The target was a DUF1840 domain-containing protein from Vibrionaceae. Its site combined a stretch of strands with neighbouring helices and loops, and the binder was an antibody Fv.

Target sequence: MLITFHSKGSNDITMFGDIAQQLIHMMGFCETVPGAIREEDIAQALKNLKDDINKAKQENKQSGITADSTIEPNPLDADLDDDEFEPEISLSVRAMPLITLLESAVNEKSYVMWE

Starting design: VH: EVQLVESGGGLVQPGGSLRLSCAASGFTFSDNAMNWVRQAPGKGLEWVGEIQTKWSSYTTHYAESVKGRFTISRDDSKNSLYLQMNSLKTEDTAVYYCARERYVLVNPYAYSAYLDPWGQGTTVTVSS VL: DIVMTQTPLSLSVTPGQPASISCKSSQSLVFKQGLTLLNWVLQKPGQSPQRLIYEGSKRFSGVPDRFSGSGSGTDFTLKISRVEAEDVGVYYCMQILEGYTFGQGTKLEIK

Predicted structure:
Amino acid sequence: MLITFHSKGSNDITMFGDIAQQLIHMMGFCETVPGAIREEDIAQALKNLKDDINKAKQENKQSGITADSTIEPNPLDADLDDDEFEPEISLSVRAMPLITLLESAVNEKSYVMWE
Amino acid sequence: EVQLVESGGGLVQPGGSLRLSCAASGFTFSDNAMNWVRQAPGKGLEWVGEIQTKWSSYTTHYAESVKGRFTISRDDSKNSLYLQMNSLKTEDTAVYYCARERYVLVNPYAYSAYLDPWGQGTTVTVSS
Amino acid sequence: DIVMTQTPLSLSVTPGQPASISCKSSQSLVFKQGLTLLNWVLQKPGQSPQRLIYEGSKRFSGVPDRFSGSGSGTDFTLKISRVEAEDVGVYYCMQILEGYTFGQGTKLEIK
């Protein structure tokens, strides 16, 4: 199921329902589709989402599932900031388009809705 | 290392039942939608169905050819995916793969999906 | 339901020669925000299927640059510029718009 997020002054964001509903839950709201977040609640939703992403990053590092042992820098590589492996969709990457939309909604004093 | 291992295949009579399992390791199983795909001998791939995560209330979807006969379930505490097959027919004879659904950011506004990895498969033979 | 039709169903190719596989869908696979909801999957002999191309044209990591995907709407093409021995297998297109549906597969063999 594809879900699209809308906000005034922003391009729409489209993603698959599982990832969308996970992110909506992390914002602290009901995962029902369709749904909305009122203007006055957007700043809190953005904060909740960022906090939950940070918690998930810390848990992944502690579990040892991360690719840290497989991303050791090769001394002959010139690009130490790039991951030479195709990046898996991490939770922070999954959230980036929605975070951008939420940040815009705060600035524009707009609601956010999804369908 | 990410792994999916199917089990529970075997020989069964038409009209019988069989339950397949898929054991997952090396990733957060509860965060991923899971799929069953089958391949009849000498034939192409056929999607069987999917089960989504707790975020979608474990919603399932099925191919029309199996709807009403097959049931997909999962146990996130055991990192396990299941396929209950009832009222089996000879055309259900196939190798059954489980596969993890993943997402990829295609542009700043949109995600796509793909299946990776696939398990090694388990063979179901429905024969008199 | 979305029907996926591949042609040809079988190819025999001399090593070093190009190969081309067509995939047609019964409805457009282009969605909002520029999504092209078509993937290509490869199944090598005796192996499980593996990812090859996403978004109609984008290679996954580890896929050689001799593989290229193109097309839009309902018509898609997978090309191999110079076929090598390790390219043998069955190639499937796959729609992801409504459930998942595979094409019939195209078996690539070396002459």

All structures and outcomes here were computed, so experiments might show something different. Residues were numbered sequentially along each chain, without an antibody numbering scheme.

In the starting model, heavy-chain CDR-H3 paired its backbone with target Thr14 and packed around Phe16, while CDR-H2 met target Asp18 and the helix beyond it. Light-chain CDR-L1 covered target Leu2 and Thr14. Each round was built on the best design so far, the incumbent, and compared with it.

In round 1, glutamate in place of heavy-chain Asn32 (CDR-H1) with aspartate in place of heavy-chain Tyr111 (CDR-H3) was a large predicted gain for binding. The tyrosine had rested against target Met15, Arg94 and Pro97. In a shifted pose, the aspartate kept the Met15 contact and the backbone pairing with Thr14, and added a salt bridge to target Arg94 and a hydrogen bond to the Phe16 backbone. Heavy-chain Glu32 found no lasting partner. Charge pairing was a plausible cause, though the substitutions were not tested separately. Both were carried forward.

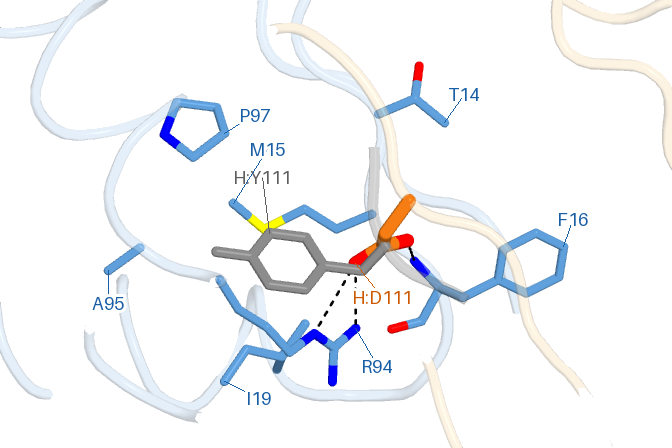
Aspartate (orange) in place of heavy-chain Tyr111 (gray), with target residues including Thr14, Met15, Phe16 and Arg94 in blue. The close-ups each come from a single predicted structure, whose polar contacts are dashed; the text counts only contacts that most of the models share.

Carrying tyrosine in place of heavy-chain Thr53 (CDR-H2), the modelled complex of round 2 appeared far less stable than the incumbent. Threonine had held target Asp18 through both backbone and side-chain hydrogen bonds. Tyrosine reached the Asp18 backbone and target Gln22, but the pose moved and heavy-chain Ser56 lost its bonds to Asp18. Heavy-chain Glu32 and Glu101 also came near target Glu88 and Asp18, respectively. The ring probably disrupted a compact polar network, with like-charge repulsion adding to the cost.

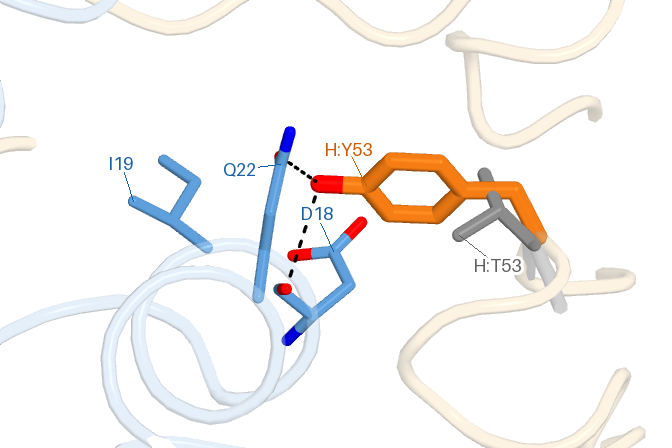
Tyrosine in place of heavy-chain Thr53 near target Asp18, Ile19 and Gln22, with the old binder laid onto the new pose.

In round 3, predicted binding after valine in place of heavy-chain Ala110 (CDR-H3) was improved. Alanine had only grazed target Thr14, and valine did little more against Thr14 and Arg94. The pose adjusted, bringing heavy-chain Leu105 onto target Arg94 and light-chain Lys32 onto target Thr4, while CDR-H2 lost some contact with target Asp18. The benefit may have been indirect, since β-branched residues favor an extended backbone. Valine was kept.

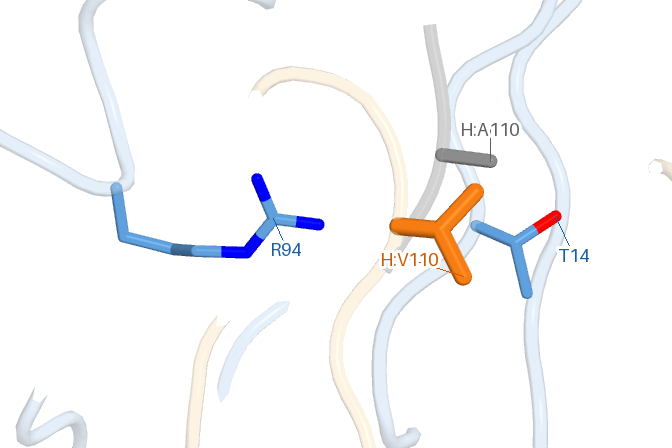
Valine in place of heavy-chain Ala110, with target Thr14 and Arg94.

For the round 4 binder, carrying asparagine in place of heavy-chain Asp111, the computed association was disfavored relative to the incumbent. Asparagine preserved the hydrogen bonds to the backbone of target Thr14 and Phe16, but the salt bridge to Arg94 disappeared and the pose changed. Because the two side chains are nearly the same size, this suggested that the negative charge mattered.

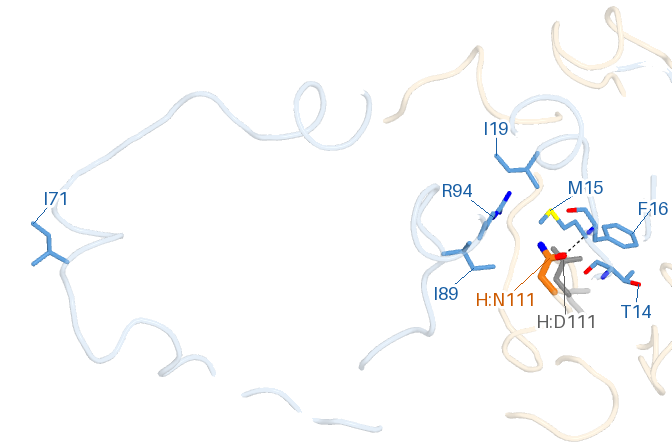
Asparagine in place of heavy-chain Asp111, with target Thr14, Met15, Phe16 and Arg94.

Round 5 put tyrosine in place of Trp55 (CDR-H2), asparagine in place of Arg102 (CDR-H3) and arginine in place of Asp111, all heavy-chain positions. Following these substitutions, the complex showed severely impaired predicted binding. Beforehand, Trp55 had lain on target Gln21, Gln22 and His25, Arg102 had lacked a stable partner, and Asp111 had paired with target Arg94. The variant could not be placed reliably, so its contacts were unknown. Repulsion between arginines was a reasonable suspect, but no single substitution could be blamed.

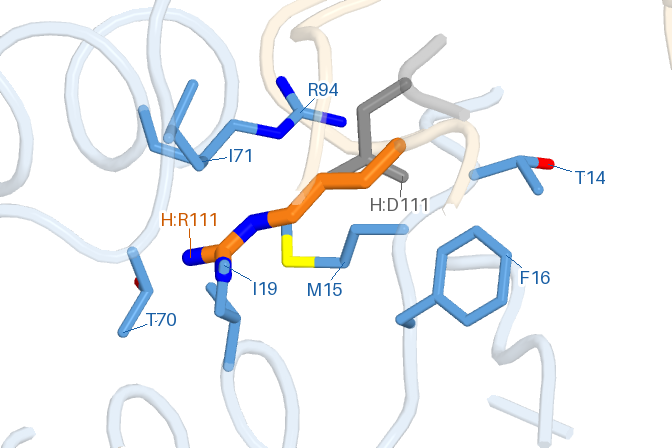
Arginine in place of heavy-chain Asp111 near target Thr14, Phe16 and Arg94, with the variant laid onto the earlier design's pose.

Round 6 tested asparagine in place of heavy-chain Glu32 and, in CDR-H3, serine in place of Asn107 and threonine in place of Ser112. The predicted outcome was a gain of affinity. The restored Asn32 hydrogen-bonded to target Glu88, where glutamate had made no lasting contact. Position 107 still had no regular partner, and position 112 still only brushed target Phe16. A neutral amide plausibly suited the acidic loop better, though its share was not isolated. All three entered the incumbent.

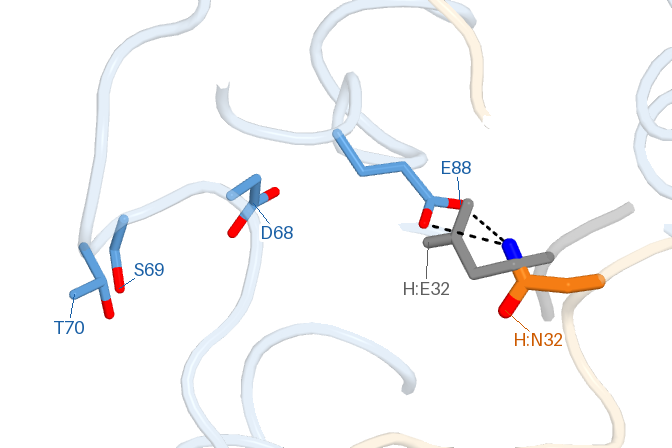
Asparagine in place of heavy-chain Glu32, with target Asp68, Ser69, Thr70 and Glu88.

In round 7, leucine in place of heavy-chain Ala113 (CDR-H3) was a large predicted loss for binding. Both side chains sat against target Phe16, but with leucine the pose shifted. Heavy-chain Glu101 left Phe16, heavy-chain Arg102 lost its bond to the target Glu86 backbone, and light-chain Leu37 left target Leu2. The space apparently accommodated only a small residue.

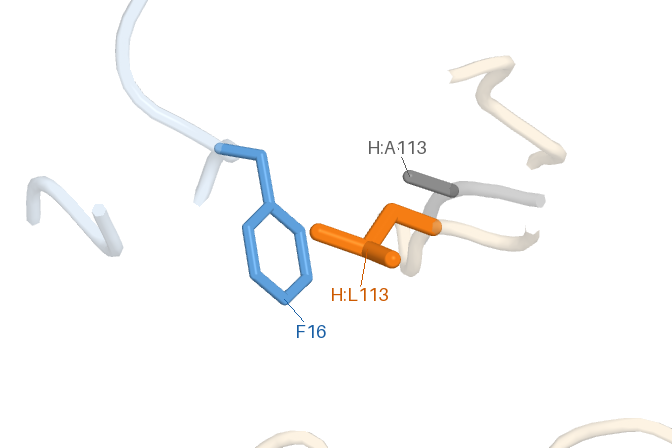
Leucine in place of heavy-chain Ala113, with target Phe16.

Carrying arginine in place of heavy-chain Ser56 (CDR-H2) and valine in place of heavy-chain Leu105 (CDR-H3), the modelled complex of round 8 appeared much less stable than the incumbent. Arginine lay along target Gly17, Asp18 and Gln21, but gave up serine's hydrogen bonds to Asp18 and formed no salt bridge. Heavy-chain Glu101 again approached that acid. Valine retained leucine's contact with target Ile89, so the lost bonds were the likelier cause, although the pair was never separated.

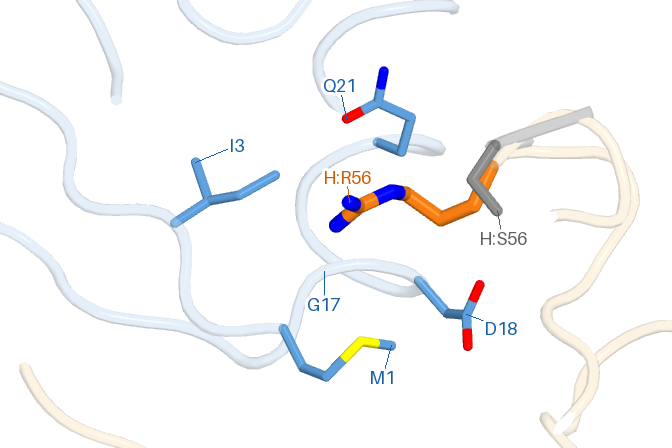
Arginine in place of heavy-chain Ser56, with target Gly17, Asp18 and Gln21.

In round 9, predicted binding after phenylalanine in place of heavy-chain Tyr114 (CDR-H3) was essentially unchanged. Tyrosine's faint contact with target Glu86 vanished, while heavy-chain Arg100 gained a salt bridge to target Glu88. The hydroxyl seemed to matter little, and the incumbent kept tyrosine.

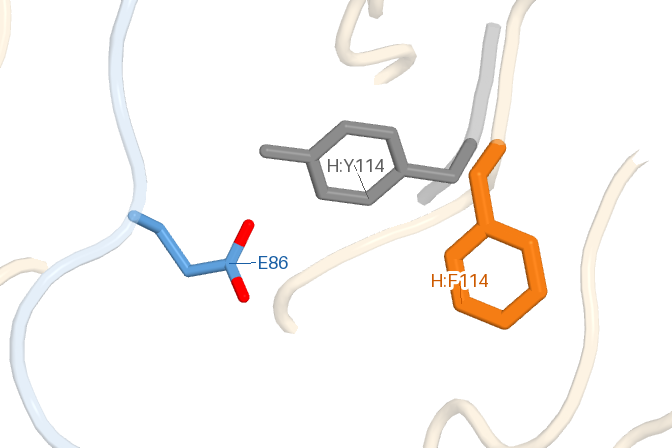
Phenylalanine in place of heavy-chain Tyr114, with target Glu86.

For the round 10 binder, carrying glutamine in place of heavy-chain Thr53, the computed association was strongly disfavored. Glutamine scarcely met target Asp18 and reproduced none of threonine's hydrogen bonds. Together with the tyrosine result, this implied that polarity was not enough and that the side chain also had to be short.

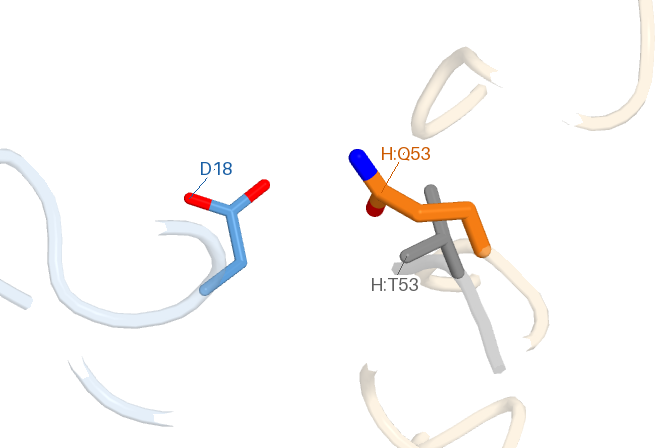
Glutamine in place of heavy-chain Thr53 beside target Asp18, with the old binder laid onto the new pose.

Following leucine in place of heavy-chain Asp111 in round 11, the complex showed greatly impaired predicted binding. Leucine maintained the backbone pairing with target Thr14 and touched Met15 and Ile19, but lost both the Arg94 salt bridge and the bond to the Phe16 backbone. Asparagine had kept the latter and suffered less, suggesting that both polar interactions contributed.

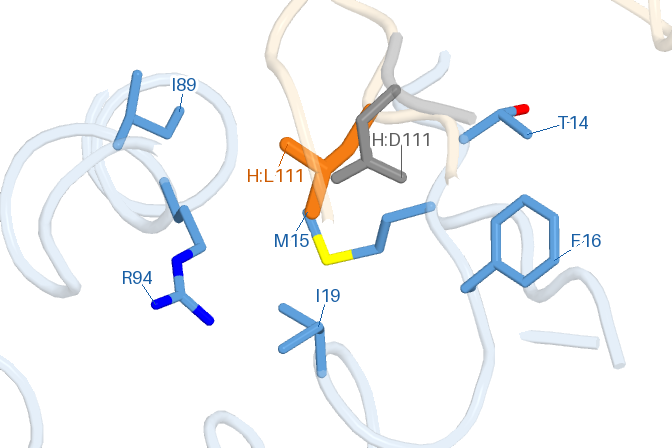
Leucine in place of heavy-chain Asp111, with target Thr14, Met15, Phe16, Ile19 and Arg94.

Round 12 tested glutamine in place of light-chain Phe31 (CDR-L1). The predicted outcome was a loss of affinity. The ring had covered target Leu2 and Thr14, whereas glutamine only skimmed Leu2, and light-chain Lys32 came away from target Thr4. A polar amide was probably a poor match for this largely nonpolar patch.

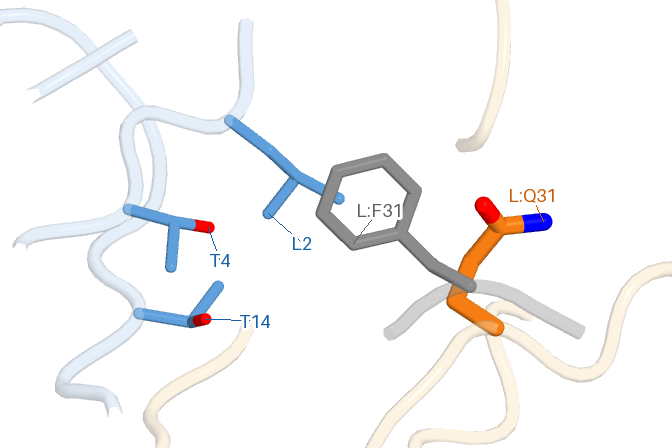
Glutamine in place of light-chain Phe31, with target Leu2, Thr4 and Thr14.

In round 13, threonine in place of heavy-chain Tyr103 (CDR-H3) was a predicted gain for binding. Tyrosine had pressed against target Phe16, Gly17, Ile89 and Arg94, while threonine made only glancing contact with Phe16 and Ile89. Heavy-chain Leu105 settled back onto target Arg94. Relief of crowding was possible, but the contacts did not clearly explain the gain. Threonine was carried forward.

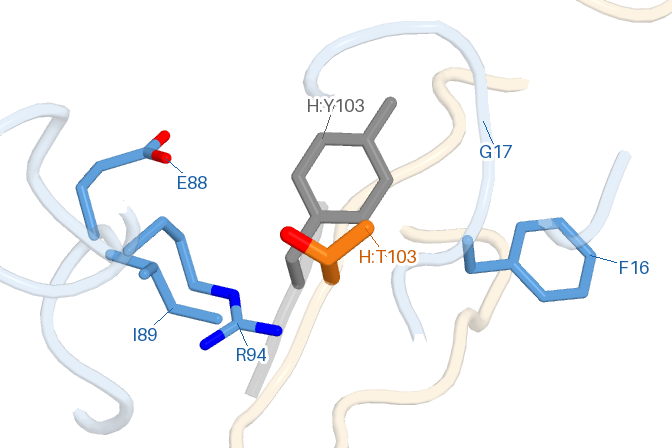
Threonine in place of heavy-chain Tyr103, with target Phe16, Gly17, Ile89 and Arg94.

Carrying methionine in place of light-chain Phe31, the modelled complex of round 14 appeared far less stable than the incumbent. Methionine held target Leu2 but not Thr14. Light-chain Lys32 again left target Thr4, and heavy-chain Arg102 and Tyr109 lost hydrogen bonds to target Glu86 and Asn11. With both a polar and a nonpolar flexible replacement faring worse, the flat ring itself seemed important.

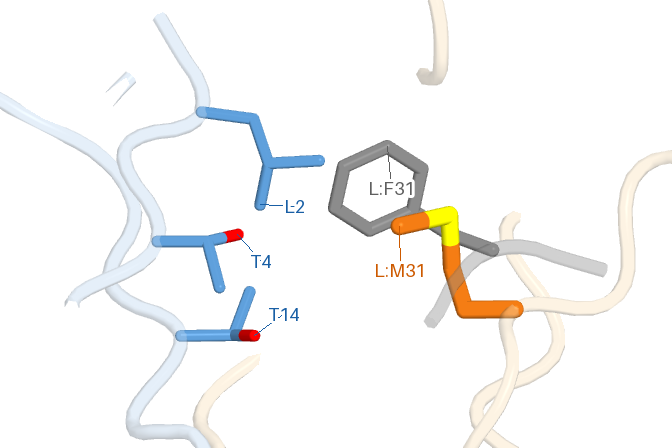
Methionine in place of light-chain Phe31, with target Leu2, Thr4 and Thr14.

In round 15, predicted binding after isoleucine in place of heavy-chain Trp55 was reduced. Isoleucine kept the contacts with target Gln22 and His25 and added Asp18, so the contacts alone did not explain the loss. The broad indole may have covered the helix better.

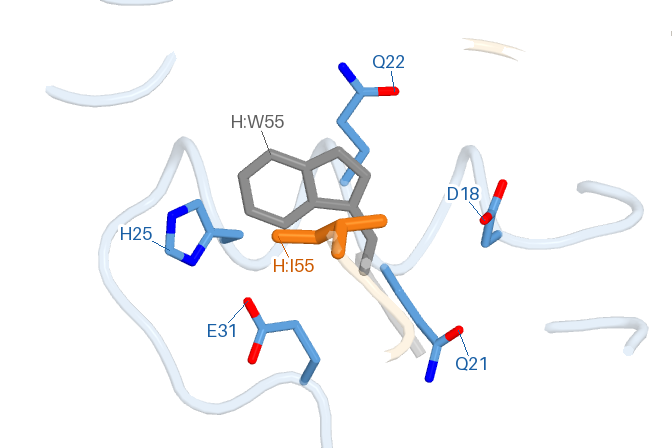
Isoleucine in place of heavy-chain Trp55, with target Asp18, Gln21, Gln22 and His25.

The best design was the incumbent from round 13, with a confidently modelled interface and far better predicted binding than the start. It differed by heavy-chain Thr103, Ser107, Val110, Asp111 and Thr112, all in CDR-H3.

Final design: VH: EVQLVESGGGLVQPGGSLRLSCAASGFTFSDNAMNWVRQAPGKGLEWVGEIQTKWSSYTTHYAESVKGRFTISRDDSKNSLYLQMNSLKTEDTAVYYCARERTVLVSPYVDTAYLDPWGQGTTVTVSS VL: DIVMTQTPLSLSVTPGQPASISCKSSQSLVFKQGLTLLNWVLQKPGQSPQRLIYEGSKRFSGVPDRFSGSGSGTDFTLKISRVEAEDVGVYYCMQILEGYTFGQGTKLEIK

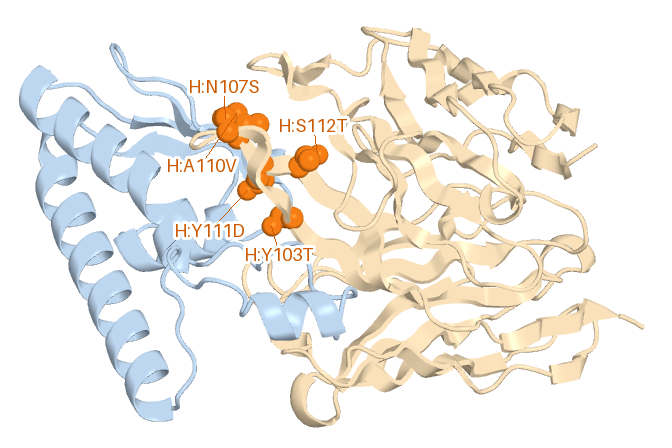
The whole final complex, with the target pale blue, the binder pale orange and the side chains that differ from the start as orange spheres.

The predictions favored a binder that paired the backbone of heavy-chain Tyr109 and Asp111 with target Thr14, with that aspartate also engaging target Arg94 and the Phe16 backbone. They favored short hydroxyl side chains at heavy-chain 53 and 56 around target Asp18, and a small residue at heavy-chain 113 against target Phe16. Aromatic rings were preferred at light-chain 31, over target Leu2 and Thr14, and at heavy-chain 55, over target Gln22 and His25. Heavy-chain Val110 and Thr103 helped, perhaps indirectly. The changes to avoid, by the same predictions, were removing the charge at heavy-chain 111, enlarging the small contact residues, replacing those rings with aliphatic or polar chains, and probably bringing acids near target Asp18 or Glu88.